Interviewer: The target is General secretion pathway protein E from Rhodopirellula maiorica, possibly a single domain of it: MYSMLRTIAALQPRRSVITIEDPVESIIDSISQSELDPSGGMTLASALRSAVRQDSEVLLVSEIRDPETAEAAMQASLTGHLIFSSLHATDVAATLRRMIQFGVPSYALQSGIRAVLTQRLLRRQCGKCQGDAEQKVHCEACVGTGYRGRVAIADCIFFDGSDPVGDTLSRALDRGVSAAEMRNDAIAAGWVDLRSQAETLAQQGTTDLPEVYRVLGEN

The starting design is a 90-residue minibinder: SKKKAEEKSAALVAEAKALYVKIRQIVLSDPEEAFRLFERFDEAAEELFENYKKNGLKVSYAYIMLRIFVVSARIQYGNIAEIIEKLRKQ

Here is the predicted structure of the unmutated complex.
């Protein structure tokens, strides 16, 4: 996400773009950022609503953690603003279910969400000892951990009608189904989920199953 | 000139989206073809970004969404390239 935003700043003439974050993660040159002042009585949700009223084109919300922030972000998206935000969820299905849990109606989510990008980092198996239990203890390359470096897995699903996986997930929202059922429907529509990517990397020796379980859970 | 550049960008966006969907459909069953499609996807994305920079095009919703899309695809592309390389060593 952040490399994407830095590139935007390099390419676009500056406009009245306001981002609101509950901590500042400063990597964006052309987007002004402001700290929320909790002692001043402004919530993240009310600050987001105020920024939308200022006719901002692009908003960055560092994290959606509560129903008010989720509602404000969805309202801004539906009124034509582009919202970038993060959400603590393991994949696209969990992201959608979490927004529903925050009280966002499914019709609003279907109309307002444009894409979900999920990215996770896995530790890369050490090339010297290859994580071998006995050899890694003496391995200077990984200092005994069995891992050196990282590899990313990622997924991006579009909800703009151009992506069959997105279409399938959007229809699943109408049915009120579980995250597990959403995942099954998406896989049938051609989704290669994060776990499948991670397990393939483990099978090829780039990482290992213990690291996959650590990052994504057992199941 | 900007109108022509915008038409080129729209075509490149459409191509990149179609490639991404196709790559995802075949990545596990035909990783060598997925890799070739990722190479074309990466070229299309770079042509798009250069077209914006060269012609001073205003950054739009479509451009921002494509940048996000490309980040995801390049991560997956790198993983696919590693898979193919390891298969050739066997």
């Amino acid at each position: 996400m952040y490399s994407m935003l830095r590139t935007i700043a390099a390419l676009q003439p500056r406009r009245s773009v306001i981002t609101i974050e509950d901590p500042v993660e400063s990597i964006i040159d052309s987007i002004s950022q402001s700290e929320l002042d909790p002692s001043g009585g402004m919530t993240l949700a009310s600050a987001l609503r105020s920024a939308v009223r200022q006719d901002s084109e692009v908003l960055l919300v560092s994290e959606i953690r509560d129903p008010e922030t989720a509602e404000a972000a969805m309202q801004a998206s539906l009124t034509g603003h582009l919202i970038f935000s993060s959400l603590h969820a393991t994949d696209v299905a969990a992201t959608l279910r979490r927004m529903i849990q925050f009280g966002v109606p499914s019709y609003a989510l279907q109309s307002g969400i444009r894409a979900v990008l999920t990215q996770r980092l896995l530790r890369r198996q050490c090339g010297k000892c290859q994580g071998d239990a006995e050899q890694k203890v003496h391995c200077e390359a990984c200092v005994g951990t069995g891992y050196r470096g990282r590899v990313a897995i990622a997924d991006c699903i579009f909800f703009d009608g151009s992506d069959p996986v997105g279409d399938t997930l959007s229809r699943a929202l109408d049915r009120g189904v579980s995250a597990a059922e959403m995942r099954n429907d998406a896989i049938a529509a051609g989704w290669v989920d994060l776990r499948s990517q991670a397990e393939t990397l483990a099978q090829q020796g780039t990482t290992d199953l213990p690291e996959v379980y650590r990052v994504l859970g057992e199941n | 000139s900007k109108k022509k550049a915008e038409e080129k960008s729209a075509a490149l966006v459409a191509e990149a989206k179609a490639l991404y969907v196709k790559i995802r459909q075949i990545v596990l069953s035909d990783p060598e073809e997925a890799f070739r499609l990722f190479e074309r996807f990466d070229e299309a994305a770079e042509e798009l970004f250069e077209n914006y920079k060269k012609n001073g095009l205003k950054v739009s919703y479509a451009y921002i969404m494509l940048r996000i899309f490309v980040v995801s695809a390049r991560i997956q592309y790198g993983n696919i390239a590693e898979i193919i390389e390891k298969l050739r060593k066997q």

Where do they meet?

Designer: The binder's first and third helices lie against target strands and neighboring loops and helices. The first helix covers the target's Cys156, Asp160 and Asp163, while the third runs from target Arg114 past Leu117 and Ala154 to Gln204. All structures and binding effects here are computed, and none has been tested experimentally. Each variant is compared with the best design so far, the template.

Interviewer: What happens with Tyr63 to Phe and Lys86 to Ile?

Designer: The variant ranks lower. Both positions are in the third helix, and neither ring at 63 has a steady target contact. Lys86 hydrogen-bonds to target Thr206 and the Gln204 backbone, whereas isoleucine only grazes Gln204 and the binder shifts. Losing those bonds is the likely cost, though the edits are not separated.

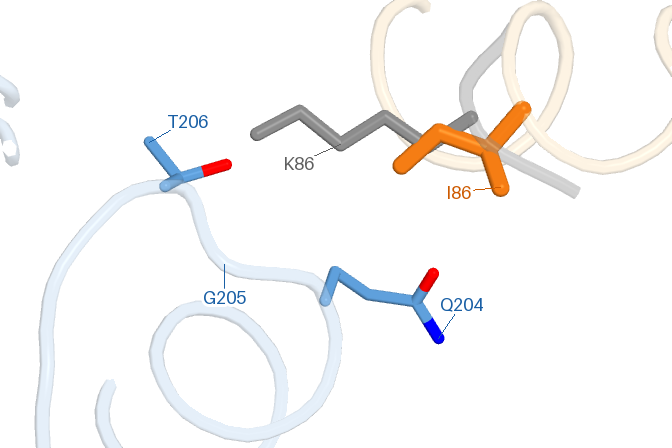
Lys86 to Ile, with the old side chain gray, the new one orange, and target Gln204, Gly205 and Thr206 blue. Only one of the repeated predictions is pictured each time, with dashes for its possible hydrogen bonds; the text goes by what most predictions agree on, which may be fewer bonds.

Interviewer: And Asn79 to Lys, in the same helix?

Designer: Predicted affinity falls. Asparagine hydrogen-bonds to the target's Ala152 backbone and rests against Leu201. Lysine merely brushes target Val151 and Ala152, and in the shifted pose binder Glu82 loses its salt bridge to target Arg124. A short amide seems better suited to this strand.

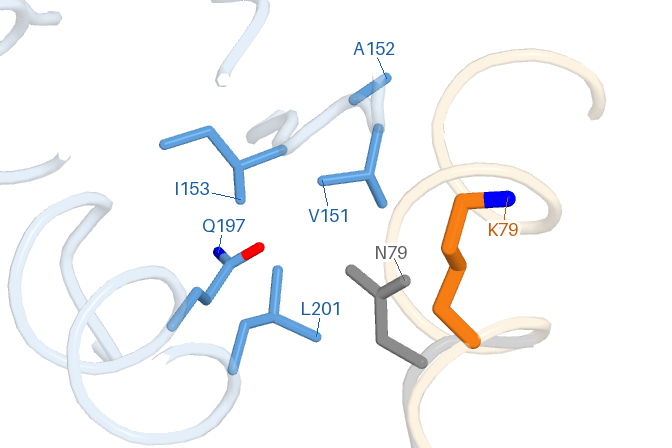
Asn79 to Lys, with target Val151, Ala152 and Leu201.

Interviewer: In the first helix, what about Tyr20 to Lys?

Designer: It ranks far lower. Tyrosine lies against target Cys156 and hydrogen-bonds to its backbone, a combination that flexible, charged lysine probably cannot reproduce. The variant cannot be placed reliably on the target, so its contacts are unknown.

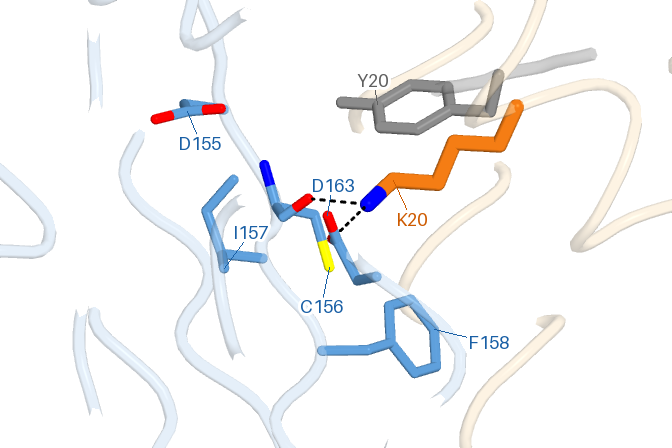
Tyr20 to Lys, with target Cys156 and Phe158.

Interviewer: How does Arg24 to Ala fare, one turn along?

Designer: It is predicted to diminish binding greatly. Arginine bonds to the target's Cys156 backbone, pairs with Asp163 and touches Val165. Alanine has neither the reach nor the charge for that, which may explain why no dependable binding arrangement emerges.

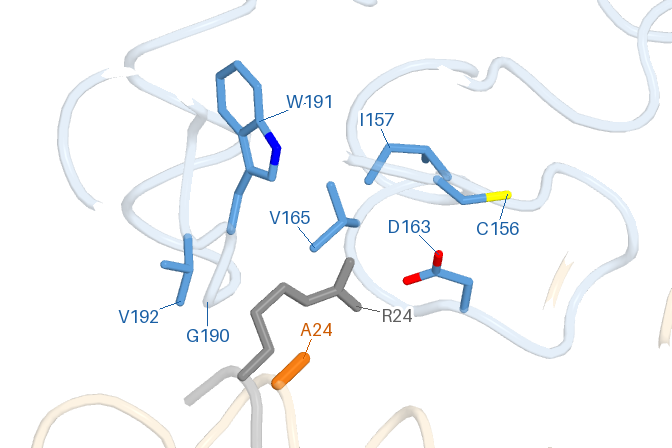
Arg24 to Ala, with target Cys156, Asp163 and Val165.

Interviewer: And Val21 to Ile?

Designer: Predicted affinity rises sharply, and this becomes the template. Valine touches target Pro164, while isoleucine meets Phe158 and Asp163. The binder shifts, bringing its Lys17, Arg24 and Leu28 against target Phe158, Ile157 and Ser196, respectively. One extra carbon apparently helps seat much of the first helix.

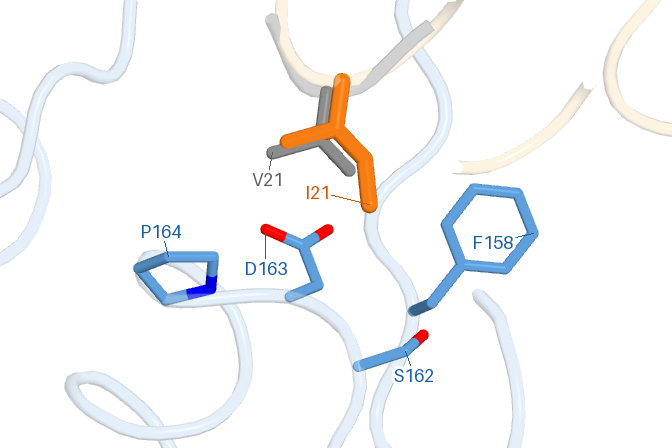
Val21 to Ile, with the old binder overlaid on the new pose, beside target Phe158, Asp163 and Pro164.

Interviewer: What comes of Arg24 to Tyr with Asn79 to Ser?

Designer: The pair is far inferior by the score, and its placement is uncertain. In the template, both original residues bond to target backbone, and arginine also pairs with target Asp163. Neutral tyrosine cannot form that salt bridge and serine is shorter than asparagine, so either edit could contribute.

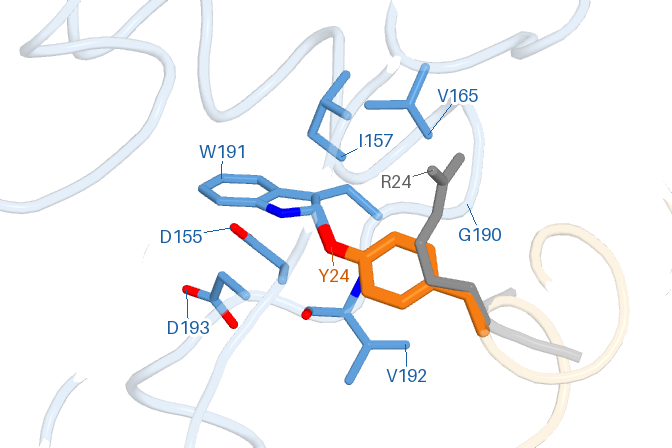
Arg24 to Tyr, with target Ile157, Val165 and Val192.

Interviewer: What about Tyr61 to Glu and Ile83 to Thr, toward opposite ends of the third helix?

Designer: This variant ranks higher, and both edits carry forward. Tyr61 has no steady target contact in the template, nor does the glutamate replacing it. At 83, isoleucine's contact with target Thr200 gives way to threonine touching and hydrogen-bonding with Gln204. A hydroxyl plausibly suits this polar patch, but neither edit is assessed alone.

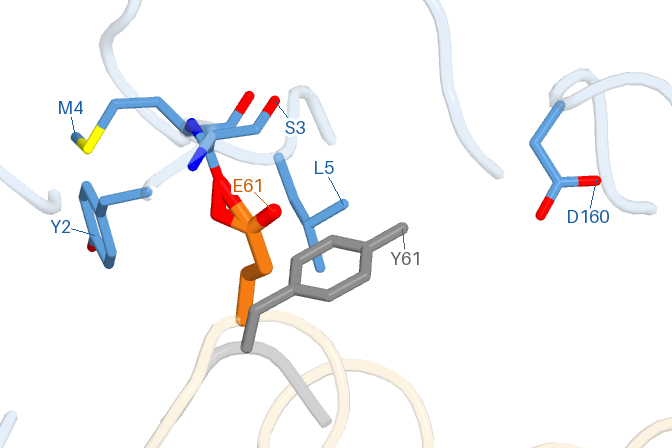
Tyr61 to Glu, with target Tyr2, Ser3, Met4 and Leu5.

Interviewer: And Ile21 to Tyr together with Glu61 to Phe?

Designer: Predicted affinity falls steeply. Tyr21 gains a hydrogen bond to target Ser162, and Phe61 meets target Leu82 and Arg114. But the binder moves: its Tyr20 stops packing against target Cys156 and Phe158, and its Arg24 loses the bond to the Cys156 backbone. The new contacts appear to cost more valuable ones.

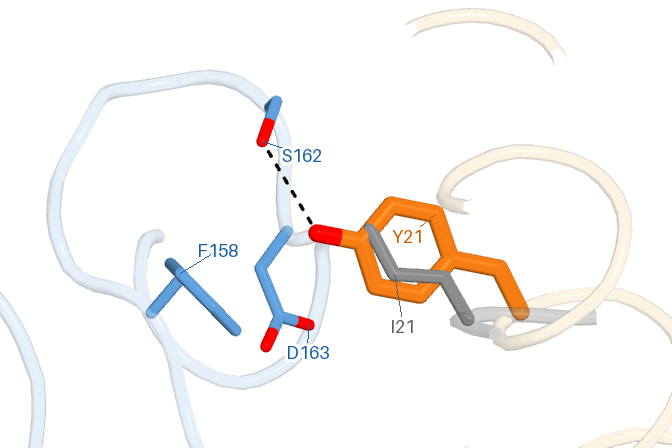
Ile21 to Tyr, with target Phe158, Ser162 and Asp163.

Interviewer: What does Ser72 to Ala do, midway along the third helix?

Designer: The ranking is about the same, so serine stays. Either side chain sits against target Asp155, suggesting the hydroxyl matters little. Binder Gln76 loses its bond to the target's Ala154 backbone without an evident penalty.

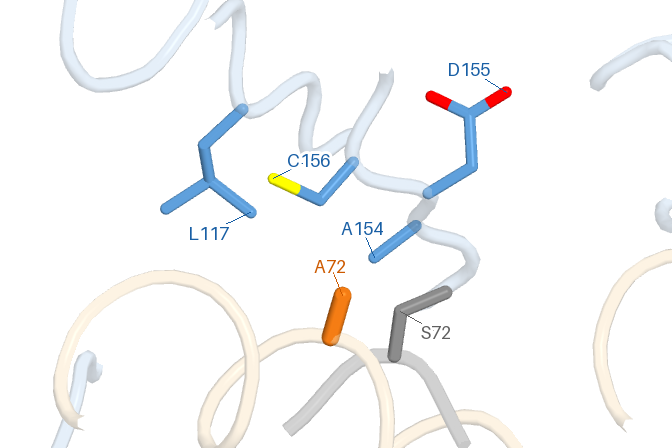
Ser72 to Ala, with target Ala154 and Asp155.

Interviewer: And Arg67 to Val?

Designer: It is inferior by the score. Arginine has no steady partner on the target here, and valine only skims target Leu44 and Ala47. The contacts do not explain the drop.

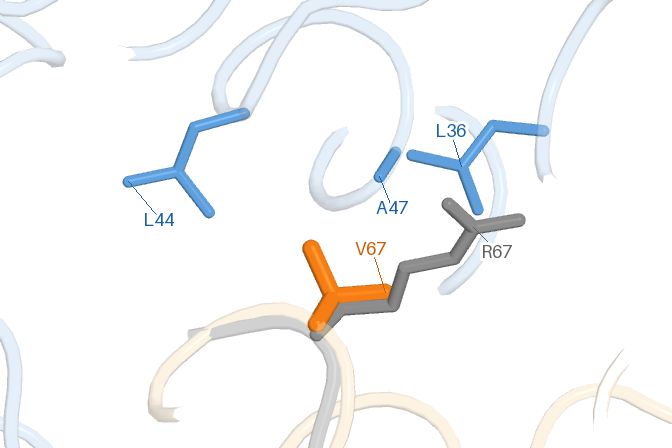
Arg67 to Val, with the old binder overlaid on the new pose, beside target Leu36, Leu44 and Ala47.

Interviewer: How about Ile68 to Met with Phe69 to Met?

Designer: Together they are predicted to boost binding, and both enter the template. Ile68 touches target Phe84 and Leu117, whereas Met68 spreads across Ile8, Ala115, Val116, Leu117 and Cys156. Met69 keeps phenylalanine's contact with target Phe158 but not Cys156. As the pose adjusts, binder Glu61 and Met65 settle against target Arg114. Flexible nonpolar side chains may follow these largely hydrophobic strands better, though the credit belongs to the pair.

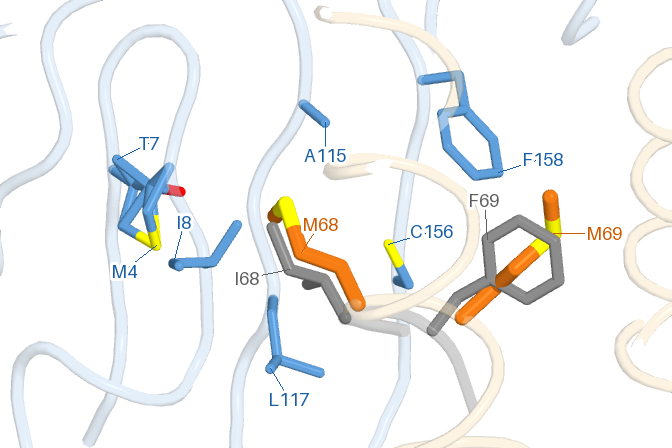
Ile68 to Met and Phe69 to Met, with target Ile8, Ala115, Leu117, Cys156 and Phe158.

Interviewer: In the second helix, what about Phe49 to Tyr?

Designer: Predicted affinity is essentially unchanged, and the template stands. Neither residue steadily touches the target, so the added hydroxyl presumably has nothing there to engage.

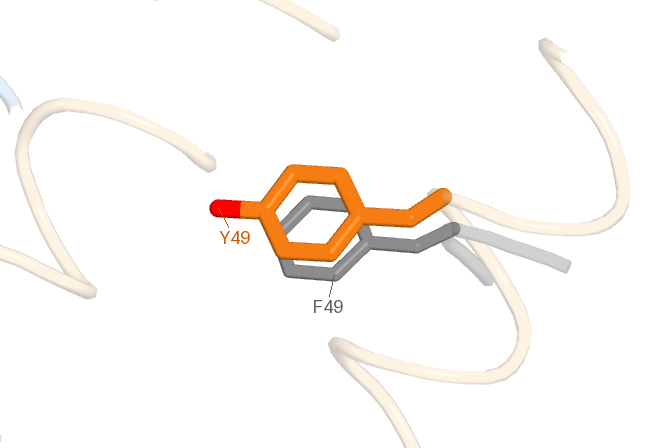
Phe49 to Tyr, with no target residue near enough to draw.

Interviewer: What follows from Glu61 to Lys and Asn79 to Asp?

Designer: The variant ranks much lower. Glu61 now forms a salt bridge with target Arg114, which lysine gives up for a glancing contact with Leu82. Asp79 trades asparagine's backbone bond for a salt bridge to target Arg124, while binder Glu82 loses its own. The shifted pose also puts binder Lys58 near the like-charged target Arg15. Disturbed charge pairing at either end could be responsible.

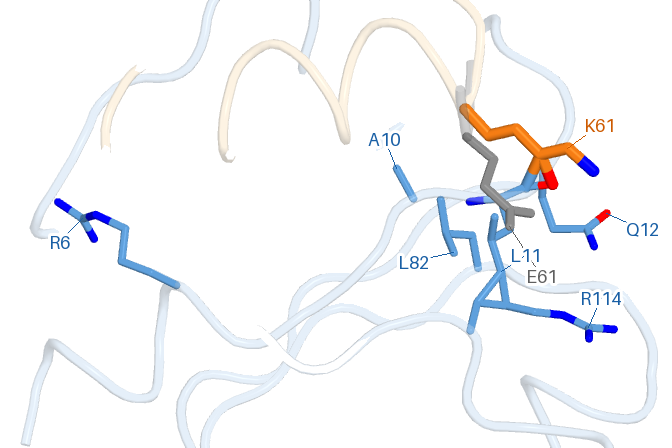
Glu61 to Lys, with target Leu82 and Arg114.

Interviewer: And Arg67 to Val combined with Val71 to Gln?

Designer: They rank about level with the template and are not kept. Position 67 moves from target Ile27 to Met4. Gln71 retains valine's contact with target Leu117 and adds a hydrogen bond to Gln119. That might offset a cost from Val67, but the template has changed since that edit appeared alone.

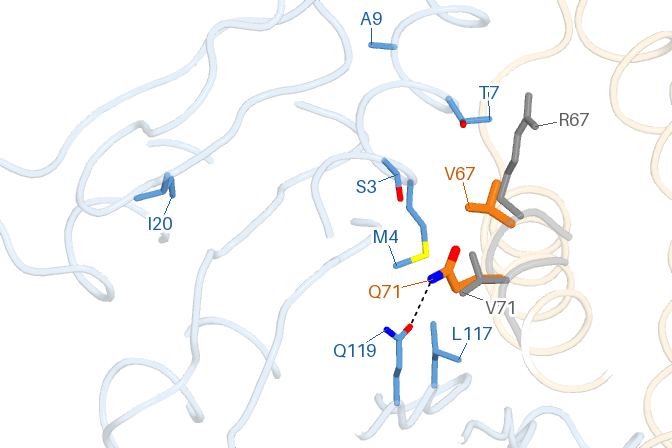
Val71 to Gln and Arg67 to Val, with target Met4, Leu117 and Gln119.

Interviewer: How do Arg24 to Thr and Ile75 to Leu fare?

Designer: They are predicted to diminish binding substantially. Threonine hardly reaches target Val192 and loses arginine's links to Cys156 and Asp163. Leu75 keeps isoleucine's contacts apart from target Ile153. Given the alanine result, losing Arg24 is the likelier cause.

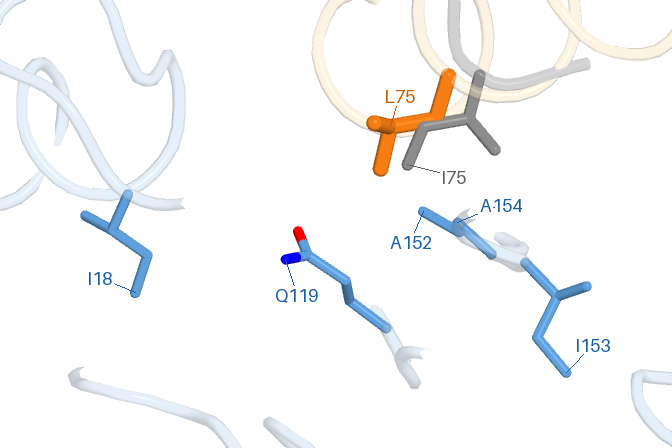
Ile75 to Leu, with target Gln119, Ala152, Ile153 and Ala154.

Interviewer: What about Val71 to Ala with Ser72 to His?

Designer: This pair ranks lower. Alanine loses valine's contact with target Leu117, while histidine lies against Leu117 and Ala154 instead of serine's partner, Asp155. Moving bulk to the neighboring position seems to fit these strands less well, though either edit could be at fault.

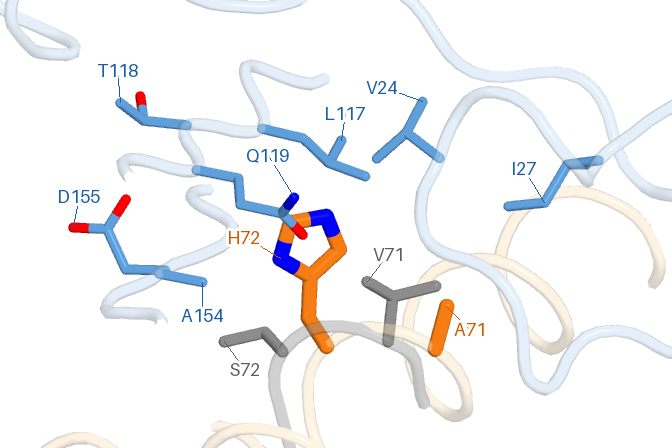
Ser72 to His and Val71 to Ala, with target Leu117, Ala154 and Asp155.

Interviewer: And Lys17 to Tyr with Arg67 to Val?

Designer: Predicted affinity falls. In the first helix, tyrosine still meets target Phe158 and Ser162, but replaces the salt bridge to Asp160 with a hydrogen bond. Position 67 moves from target Ile27 to Leu44, and the shift costs binder Tyr20, Arg24 and Leu28 some packing. Val67 also ranks lower alone, so tyrosine's own effect is unclear.

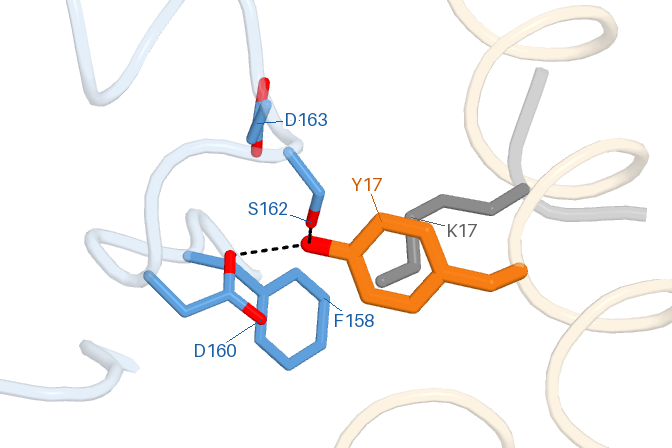
Lys17 to Tyr, with target Phe158, Asp160 and Ser162.

Interviewer: Which design is best overall?

Designer: The one carrying Val21 to Ile, Tyr61 to Glu, Ile68 to Met, Phe69 to Met and Ile83 to Thr. It ranks far higher than the start, with a confidently predicted interface.

Its sequence is: SKKKAEEKSAALVAEAKALYIKIRQIVLSDPEEAFRLFERFDEAAEELFENYKKNGLKVSEAYIMLRMMVVSARIQYGNIAETIEKLRKQ

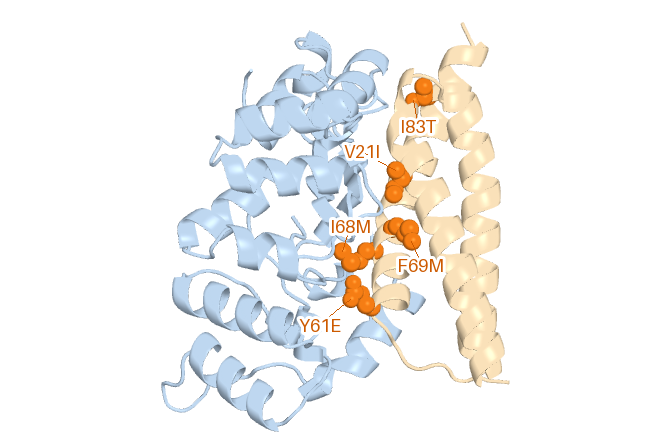
The final complex, with the target pale blue, the binder pale orange and side chains that differ from the start as orange spheres.

Interviewer: So what does this target want from a binder?

Designer: The predictions favor side chains that hydrogen-bond to the backbone of the target strand from Ala152 to Cys156: binder Tyr20, Arg24 and Asn79, with Gln76's bond seemingly less important. Tyr20 adds ring packing, and Arg24 a positive charge for the acidic loop around target Asp163. Beside them, binder position 21 prefers isoleucine to valine.

Along the third helix, they favor flexible methionines at 68 and 69 together, over target Leu117 and Phe158, with nonpolar Ile75 continuing the packing. The ends are polar: binder Glu61 and Glu82 face target Arg114 and Arg124, while binder Thr83 and Lys86 bond around target Gln204.

They argue against replacing Arg24, putting lysine at 20 or 79, or using valine alone at 67. With less certainty, because those edits come in pairs, they also disfavor a bulky ring at 21, a positive charge at 61 and a nonpolar side chain at 86.